# Shaping a minibinder for a muconolactone isomerase domain

A histidine sits on one of the target's helices, in a site it shares with several phenylalanines and a strand whose backbone offers hydrogen bonds. The target is a muconolactone isomerase domain-containing protein from Pseudomonadota, and the binder is a helical miniprotein of 68 residues. All structures and outcomes here are computed, and none has been tested by experiment.

Target sequence: MEFLVRLEFAFPDEETKNAIVAAERDAGNALQEQGVLLRIWRDPGQPANWTLWKAADATEFHTIFSGLPAFPYFRNVRIHPLASHPIDPGHQV

Starting binder: MTKREKLLKLIEYLIEKDPKNRGFYKLLYKRVKANEHAVSFAISFLKALAIENGRMDIVKMLEKVENS

Here is the predicted structure of the unmutated complex.
Amino acid sequence: MEFLVRLEFAFPDEETKNAIVAAERDAGNALQEQGVLLRIWRDPGQPANWTLWKAADATEFHTIFSGLPAFPYFRNVRIHPLASHPIDPGHQV
Amino acid sequence: MTKREKLLKLIEYLIEKDPKNRGFYKLLYKRVKANEHAVSFAISFLKALAIENGRMDIVKMLEKVENS
């Protein structure tokens, strides 16, 4: 199952942001290698991103998502589960 | 009631009426009770679970809370 996510993030100070961003990048790279984080985009001009994820179900995805280093600083999280479409079957993973 | 309070009441209802997902409901209840910033992601995960289980009735309940 795939999950499309938009989230905002709010860090309390620059020191916290710098420390967390490095750890988040490492976690994100590892999840990309595992085929779990499929795509990520900046939302231009906002402290926000869009991500596309693969997980077996919502409870597995919650475990992965809530384990991210930046998780305590996520705001306005919106998650939408997606099904495959016949026009684009190539991402039915 | 606030959106957070409405969500907590709905999760209590779901714990009683959908006990097979009780563990996940209790986890999200705890997160929402501890942090108002958890409301948006908790609604999103509960909707995702409901869609996965074909429970569009639960999706509609969550949308009412989300849009309140």

That histidine is the target's His62. The binder's second helix passes beside it, while the third reaches both the target's phenylalanines and its strand around Ile79. Each design is compared with the parent sequence, the best binder up to that point. Mutations are always in the binder, and the residues they contact belong to the target.

## Phe45Val and Glu52Asn

Phe45 rests against the target's Phe61, His62, Phe65 and Ile79. Glu52 touches Met1 and hydrogen-bonds to the Ala58 backbone, although it lies near the similarly charged Asp57. By the model's reckoning, this variant is a far weaker binder than the parent sequence. It has no reliable placement on the target. Valine may underfill the space the ring occupied, and asparagine may fall short of the backbone.

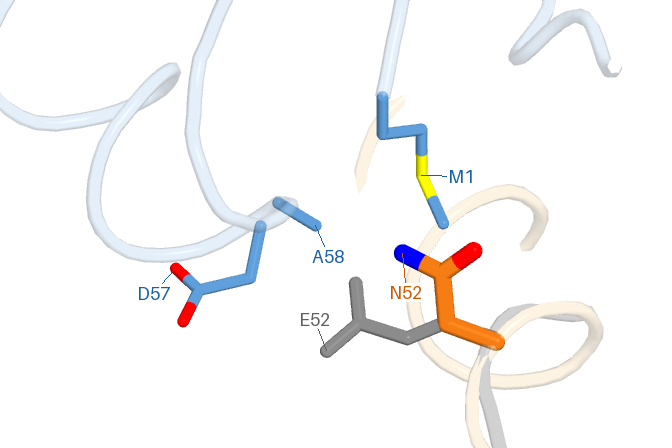
Glu52Asn overlaid on the parent's pose near Met1, Asp57 and Ala58, with the old side chain gray, the new one orange and target residues blue. Each close-up shows one of several predicted models, with close polar atoms joined by dashes; the text follows the consensus of the predictions, so the two can differ.

## Phe24Arg and Arg31Lys

Phe24 lies against the target's Thr59 and His62, while Arg31 only grazes His62, Ser66 and Phe71. The design is predicted to bind much more weakly than the parent sequence, and its position is uncertain. A long, charged side chain may suit the His62 surface poorly, and lysine offers fewer hydrogen-bond donors than Arg31 did.

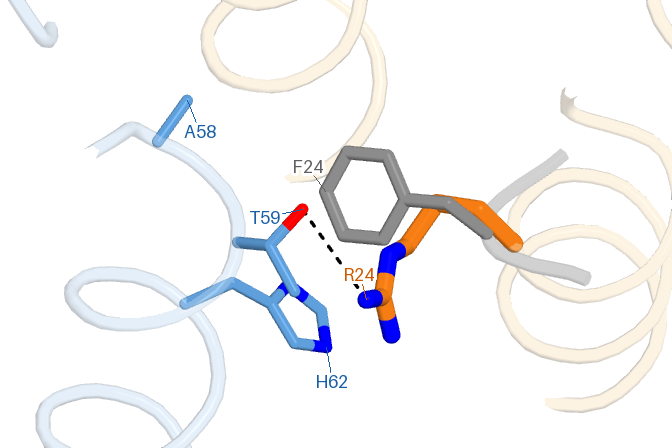
Phe24Arg beside the target's Ala58, Thr59 and His62.

## Phe24Leu and His37Lys

Phe24 again gives up its place on Thr59 and His62, this time together with His37, which leans on the target's Arg75. Introduce these mutations and the result is a steep decline in predicted binding. No dependable pose emerges. Lysine could repel Arg75, and leucine can neither stack with His62 nor hydrogen-bond to it.

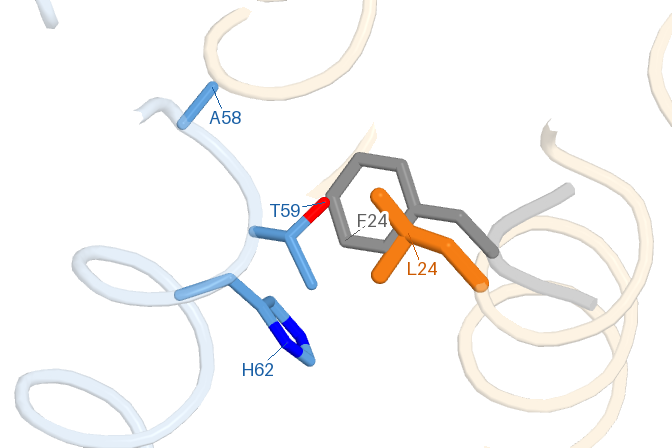
Phe24Leu with the target's Ala58, Thr59 and His62.

## Arg31Lys and Phe45Tyr

Arg31 makes only light contact, whereas Phe45 sits among the target's Phe61, His62, Phe65 and Ile79. The computed effect is strongly unfavorable for binding, and the model cannot settle on a complex. Tyrosine's hydroxyl may be costly to bury in these largely nonpolar surroundings. However, Arg31Lys has now appeared in two weaker designs and could itself be responsible.

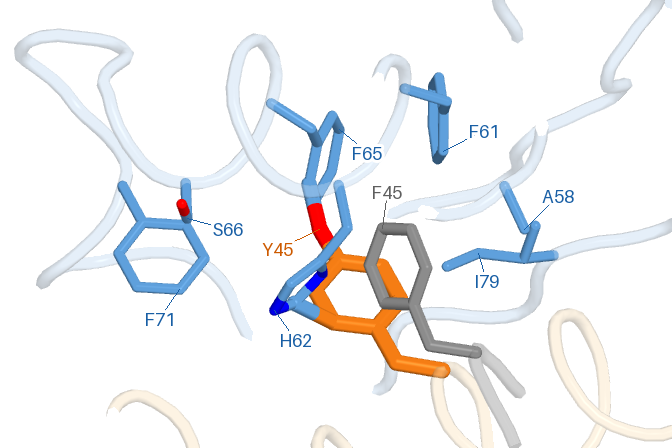
Phe45Tyr among the target's Phe61, His62, Phe65, Phe71 and Ile79.

## Leu27Ala and Ser44Val

Leu27 covers part of the target's His62. Ser44 lies against Arg78 and Ile79 and hydrogen-bonds to the backbone of Val77 and Ile79. The model judges this variant a much weaker binder than the parent sequence and cannot place it reliably. Valine has no hydroxyl to offer the strand, which could leave backbone groups buried without partners, while alanine gives His62 less cover.

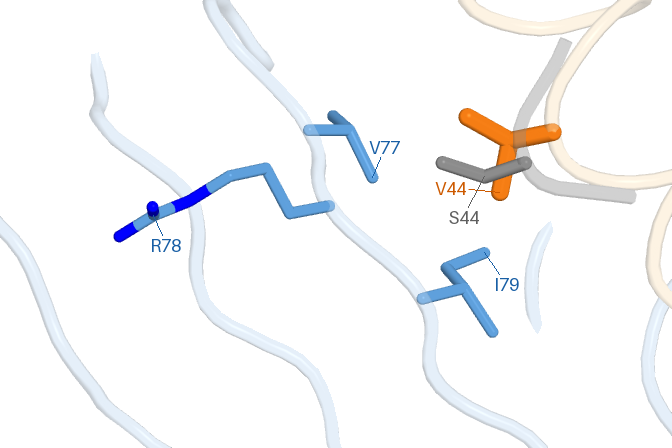
Ser44Val next to the target's Val77, Arg78 and Ile79.

## Leu28Phe and Ala48Arg

Leu28 just brushes the target's His62, and Ala48 sits against Pro81. This design is expected to bind far more weakly than the parent sequence. Its pose is unresolved, so crowding is only an inference: arginine brings length and charge to a spot that held a methyl group, and phenylalanine adds bulk beside His62.

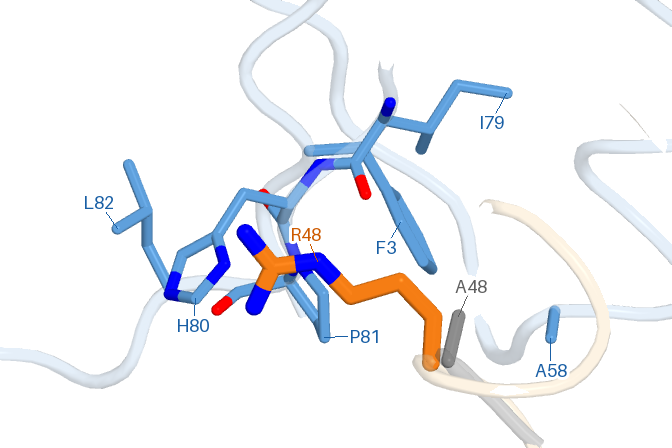
Ala48Arg overlaid on the parent's pose near the target's Phe3, Ile79 and Pro81.

## Phe41Leu and Leu49Pro

Phe41 nestles against the target's Phe71 and Val77, while Leu49 scarcely reaches Ala58. Making both mutations brings a large drop in modelled binding, with no convincing pose. Proline lacks a backbone amide hydrogen and probably distorts the binder's third helix. That hazard makes it hard to tell what losing the Phe41 ring costs.

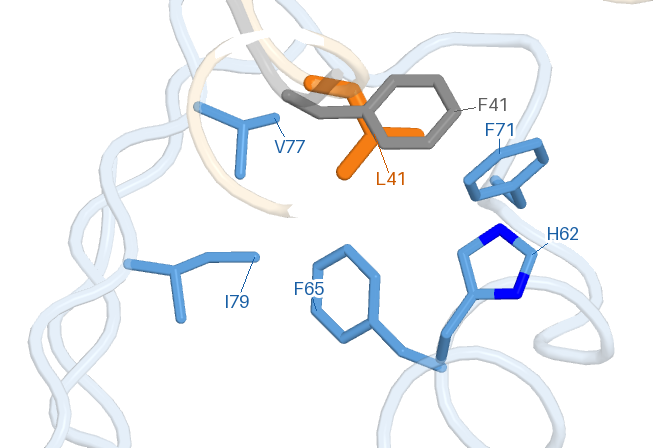
Phe41Leu facing the target's His62, Phe65, Phe71, Val77 and Ile79.

## Ile51Met and Glu52Lys

Ile51 touches the target's Pro81, and Glu52 sits by Met1 and Asp57, bonded to the Ala58 backbone. The predicted effect is unfavorable for binding, and the placement is again uncertain. Reversing the charge looks attractive next to Asp57, but lysine cannot accept a hydrogen bond from a backbone amide as glutamate can. Methionine's share in the decline is unknown.

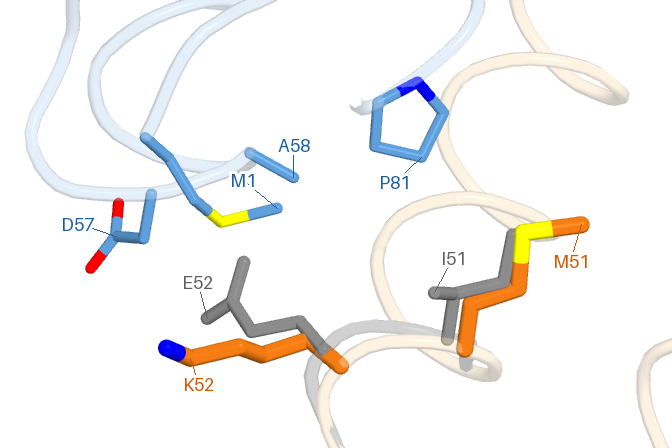
Glu52Lys and Ile51Met near the target's Met1, Asp57, Ala58 and Pro81.

## Leu28Ile and Leu49Glu

Both leucines are marginal contacts, Leu28 with the target's His62 and Leu49 with Ala58. By the model's estimate, the variant is a far weaker binder than the parent sequence and has no settled pose. Such faint contacts do not explain the loss, though glutamate may add unwelcome negative charge near the target's Asp57.

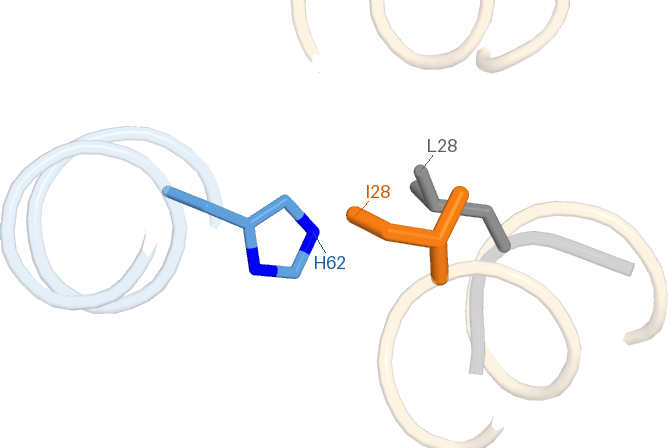
Leu28Ile beside the target's His62.

## Ser44Trp and Glu52Leu

Both original residues hydrogen-bond to the target's backbone, Ser44 at Val77 and Ile79, and Glu52 at Ala58. The design is computed to bind much more weakly than the parent sequence, and no trustworthy complex forms. Tryptophan is probably too large to lie against the strand, and leucine removes the like-charge pairing with Asp57 only by giving up a hydrogen-bonding group.

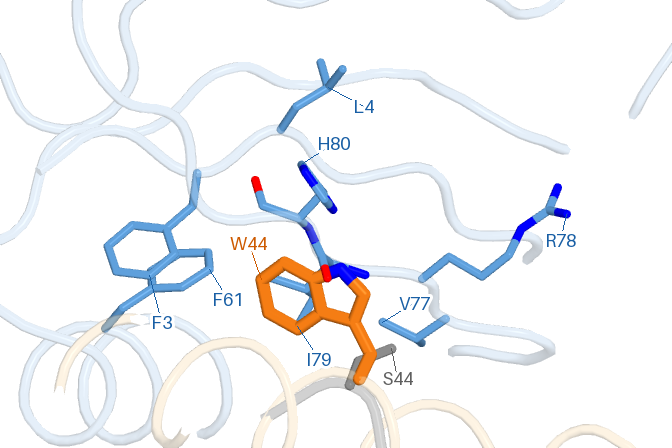
Ser44Trp overlaid on the parent's pose near the target's Phe3, Val77, Arg78 and Ile79.

## Phe45His and Leu49Trp

Phe45 contacts the target's Phe61, His62, Phe65 and Ile79, and Leu49, a helical turn away, skims Ala58. Introduce the pair and predicted binding declines, leaving the pose in doubt. Histidine keeps a ring but makes it polar, which may suit these neighbors poorly, while tryptophan could crowd the target's helix.

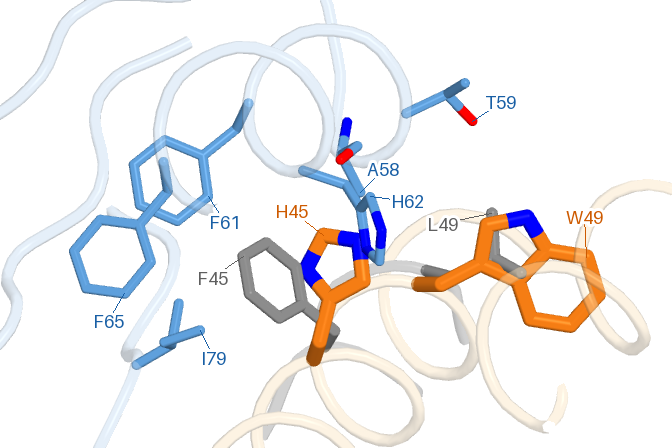
Phe45His and Leu49Trp near the target's Ala58, Phe61, His62, Phe65 and Ile79.

## Phe24Gln and His37Asn

Phe24 rests on the target's Thr59 and His62, and His37 on Arg75. The modelled effect is strongly favorable for binding, and this design becomes the parent sequence.

Gln24 keeps the Thr59 contact and hydrogen-bonds to His62, while Asn37 stays against Arg75. Elsewhere in the binder, Arg31 gains a hydrogen bond to the target's Ser66, Ser40 gains one to the Asn76 backbone, and Phe41 reaches His62. Phe45 draws away from Phe61, Phe65 and Ile79. Neutral amides may fit here because they offer hydrogen bonding that Leu24 lacked, without the charge of Arg24 or Lys37. Neither mutation can be credited alone.

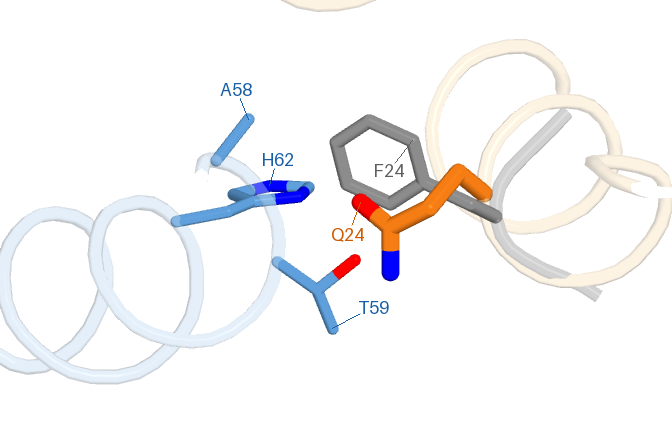
Phe24Gln with the target's Ala58, Thr59 and His62.

## Leu27His and Phe41Thr

Leu27 lies against the target's His62, and Phe41 now spans His62, Phe65, Phe71, Val77 and Ile79. The model rates this variant a far weaker binder than the new parent sequence and finds no firm pose. Small, polar threonine probably leaves a cavity at the center of the interface, and histidine may be a poor substitute for leucine's nonpolar surface.

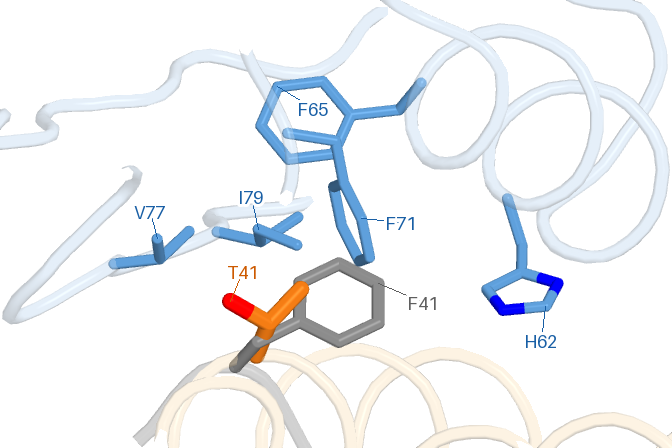
Phe41Thr among the target's His62, Phe65, Phe71, Val77 and Ile79.

## Ser40Phe and Phe41Trp

Ser40 hydrogen-bonds to the target's backbone at Asn76 and Val77, next to the hydrophobic patch that holds Phe41. This design is predicted to bind much more weakly than the parent sequence, with no clear placement. The serine hydroxyl is gone, and two enlarged neighbors may hold the helix away from the target.

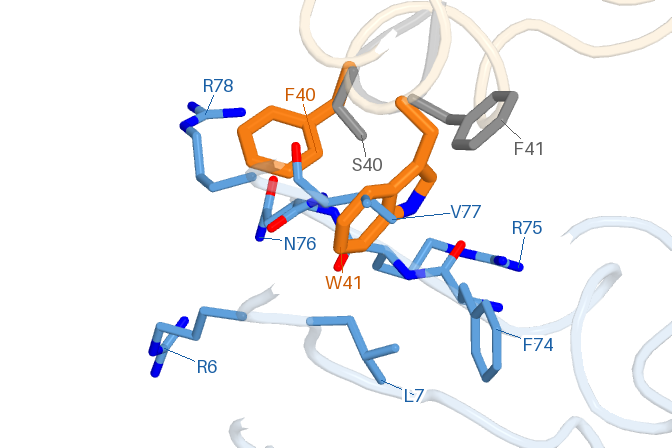
Ser40Phe and Phe41Trp overlaid on the parent's pose near the target's Phe74, Arg75, Asn76 and Val77.

## Ile11Leu and Leu28Gln

Ile11, in the binder's first helix, has no lasting contact with the target, while Leu28 now rests on His62. Make these mutations and predicted binding improves, so both pass into the parent sequence.

Gln28 hydrogen-bonds to His62, which neither phenylalanine nor isoleucine could do at this position. Gln24, however, loses its own His62 bond and its Thr59 contact, so the gain is not simply an extra bond. Leu11 remains off the interface, and an indirect contribution cannot be excluded.

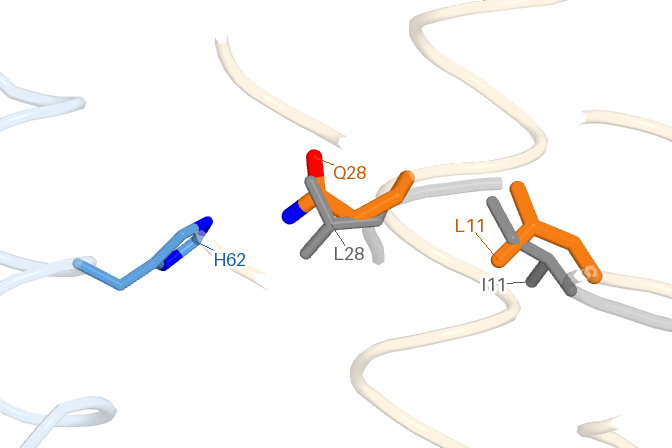
Leu28Gln, from the design that also carries Ile11Leu, with the target's His62.

## Ala48Val and Lys64Ala

Ala48 touches the target's Pro81, and Lys64, in the binder's fourth helix, makes no steady contact. The computed effect is favorable for binding, and the parent sequence takes on both mutations.

Val48 reaches Phe3 and Ile79 as well as Pro81, while Ala64 stays clear of the target. Gln24 regains its bond to His62, though the binder's Ser44, Leu49 and Ile51 lose contact with Arg78, Ala58 and Pro81, respectively. Valine plausibly fills a nonpolar recess too tight for arginine, but its effect is not separated from that of Ala64.

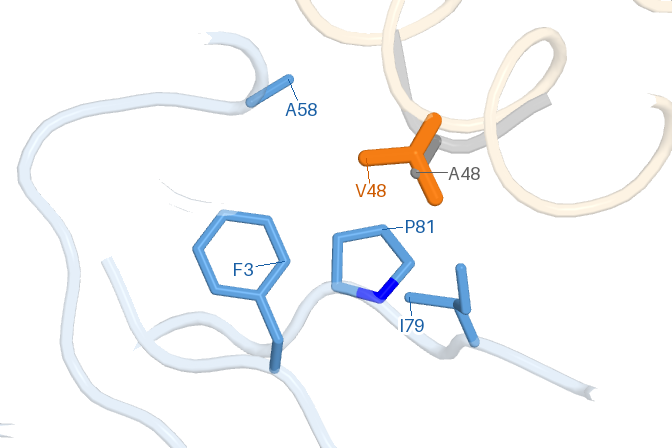
Ala48Val near the target's Phe3, Ala58, Ile79 and Pro81.

## Asp18Tyr and Ile51Arg

Asp18 lies in a binder loop without steady target contact, and Ile51 now only skims the target's Pro81. By the model's reckoning, the variant is a stronger binder than the parent sequence, and both mutations are kept.

Neither new side chain holds a contact with the target. The binder's Asn35 gains a hydrogen bond to the Pro72 backbone, and Val48 loses touch with Phe3. These changes do not clearly explain the improvement.

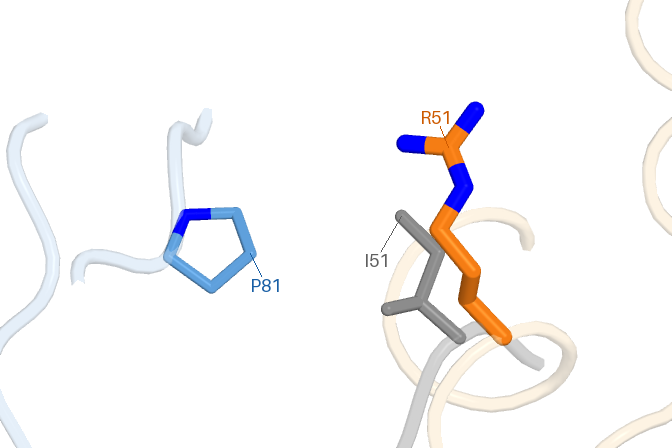
Ile51Arg with the target's Pro81.

## What the target wants

The best design carries Ile11Leu, Asp18Tyr, Phe24Gln, Leu28Gln, His37Asn, Ala48Val, Ile51Arg and Lys64Ala. It is predicted to bind far more strongly than the starting binder, and the model is confident in its interface.

Best binder: MTKREKLLKLLEYLIEKYPKNRGQYKLQYKRVKANENAVSFAISFLKVLARENGRMDIVKMLEAVENS

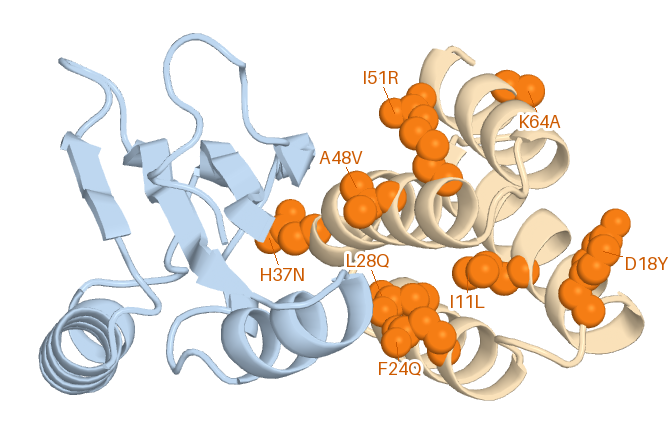
The final complex, with the target pale blue, the binder pale orange and side chains that differ from the start shown as orange spheres.

The predictions favor a hydrophobic center bordered by hydrogen bonds, though the paired mutations make each preference an inference. The binder's Phe41 carries that center, meeting the target's His62, Phe65, Phe71, Val77 and Ile79. Phe45 covers Ala58 and His62, and a compact nonpolar Val48 fits against Ile79 and Pro81. Every design that replaces either phenylalanine fares worse.

Around the target's His62, the predictions favor neutral amides at binder positions 24 and 28, alongside the original Leu27. Arg31 bonds to both His62 and Ser66 and touches Phe71. Along the target's loop and strand, small polar side chains do best: Asn35 bonds to the Pro72 backbone, Asn37 lies against Arg75, Ser40 bonds to the backbone of Asn76 and Val77, and Ser44 to that of Ile79. The binder's Glu52 keeps its Ala58 backbone bond despite the nearby Asp57, and its Glu66 forms a salt bridge with Arg78.

The predictions argue against bulk at binder positions 40 and 44, new positive charge at 24, 37 or 48, proline in the third helix, and removing Glu52 merely to relieve its apparent charge conflict.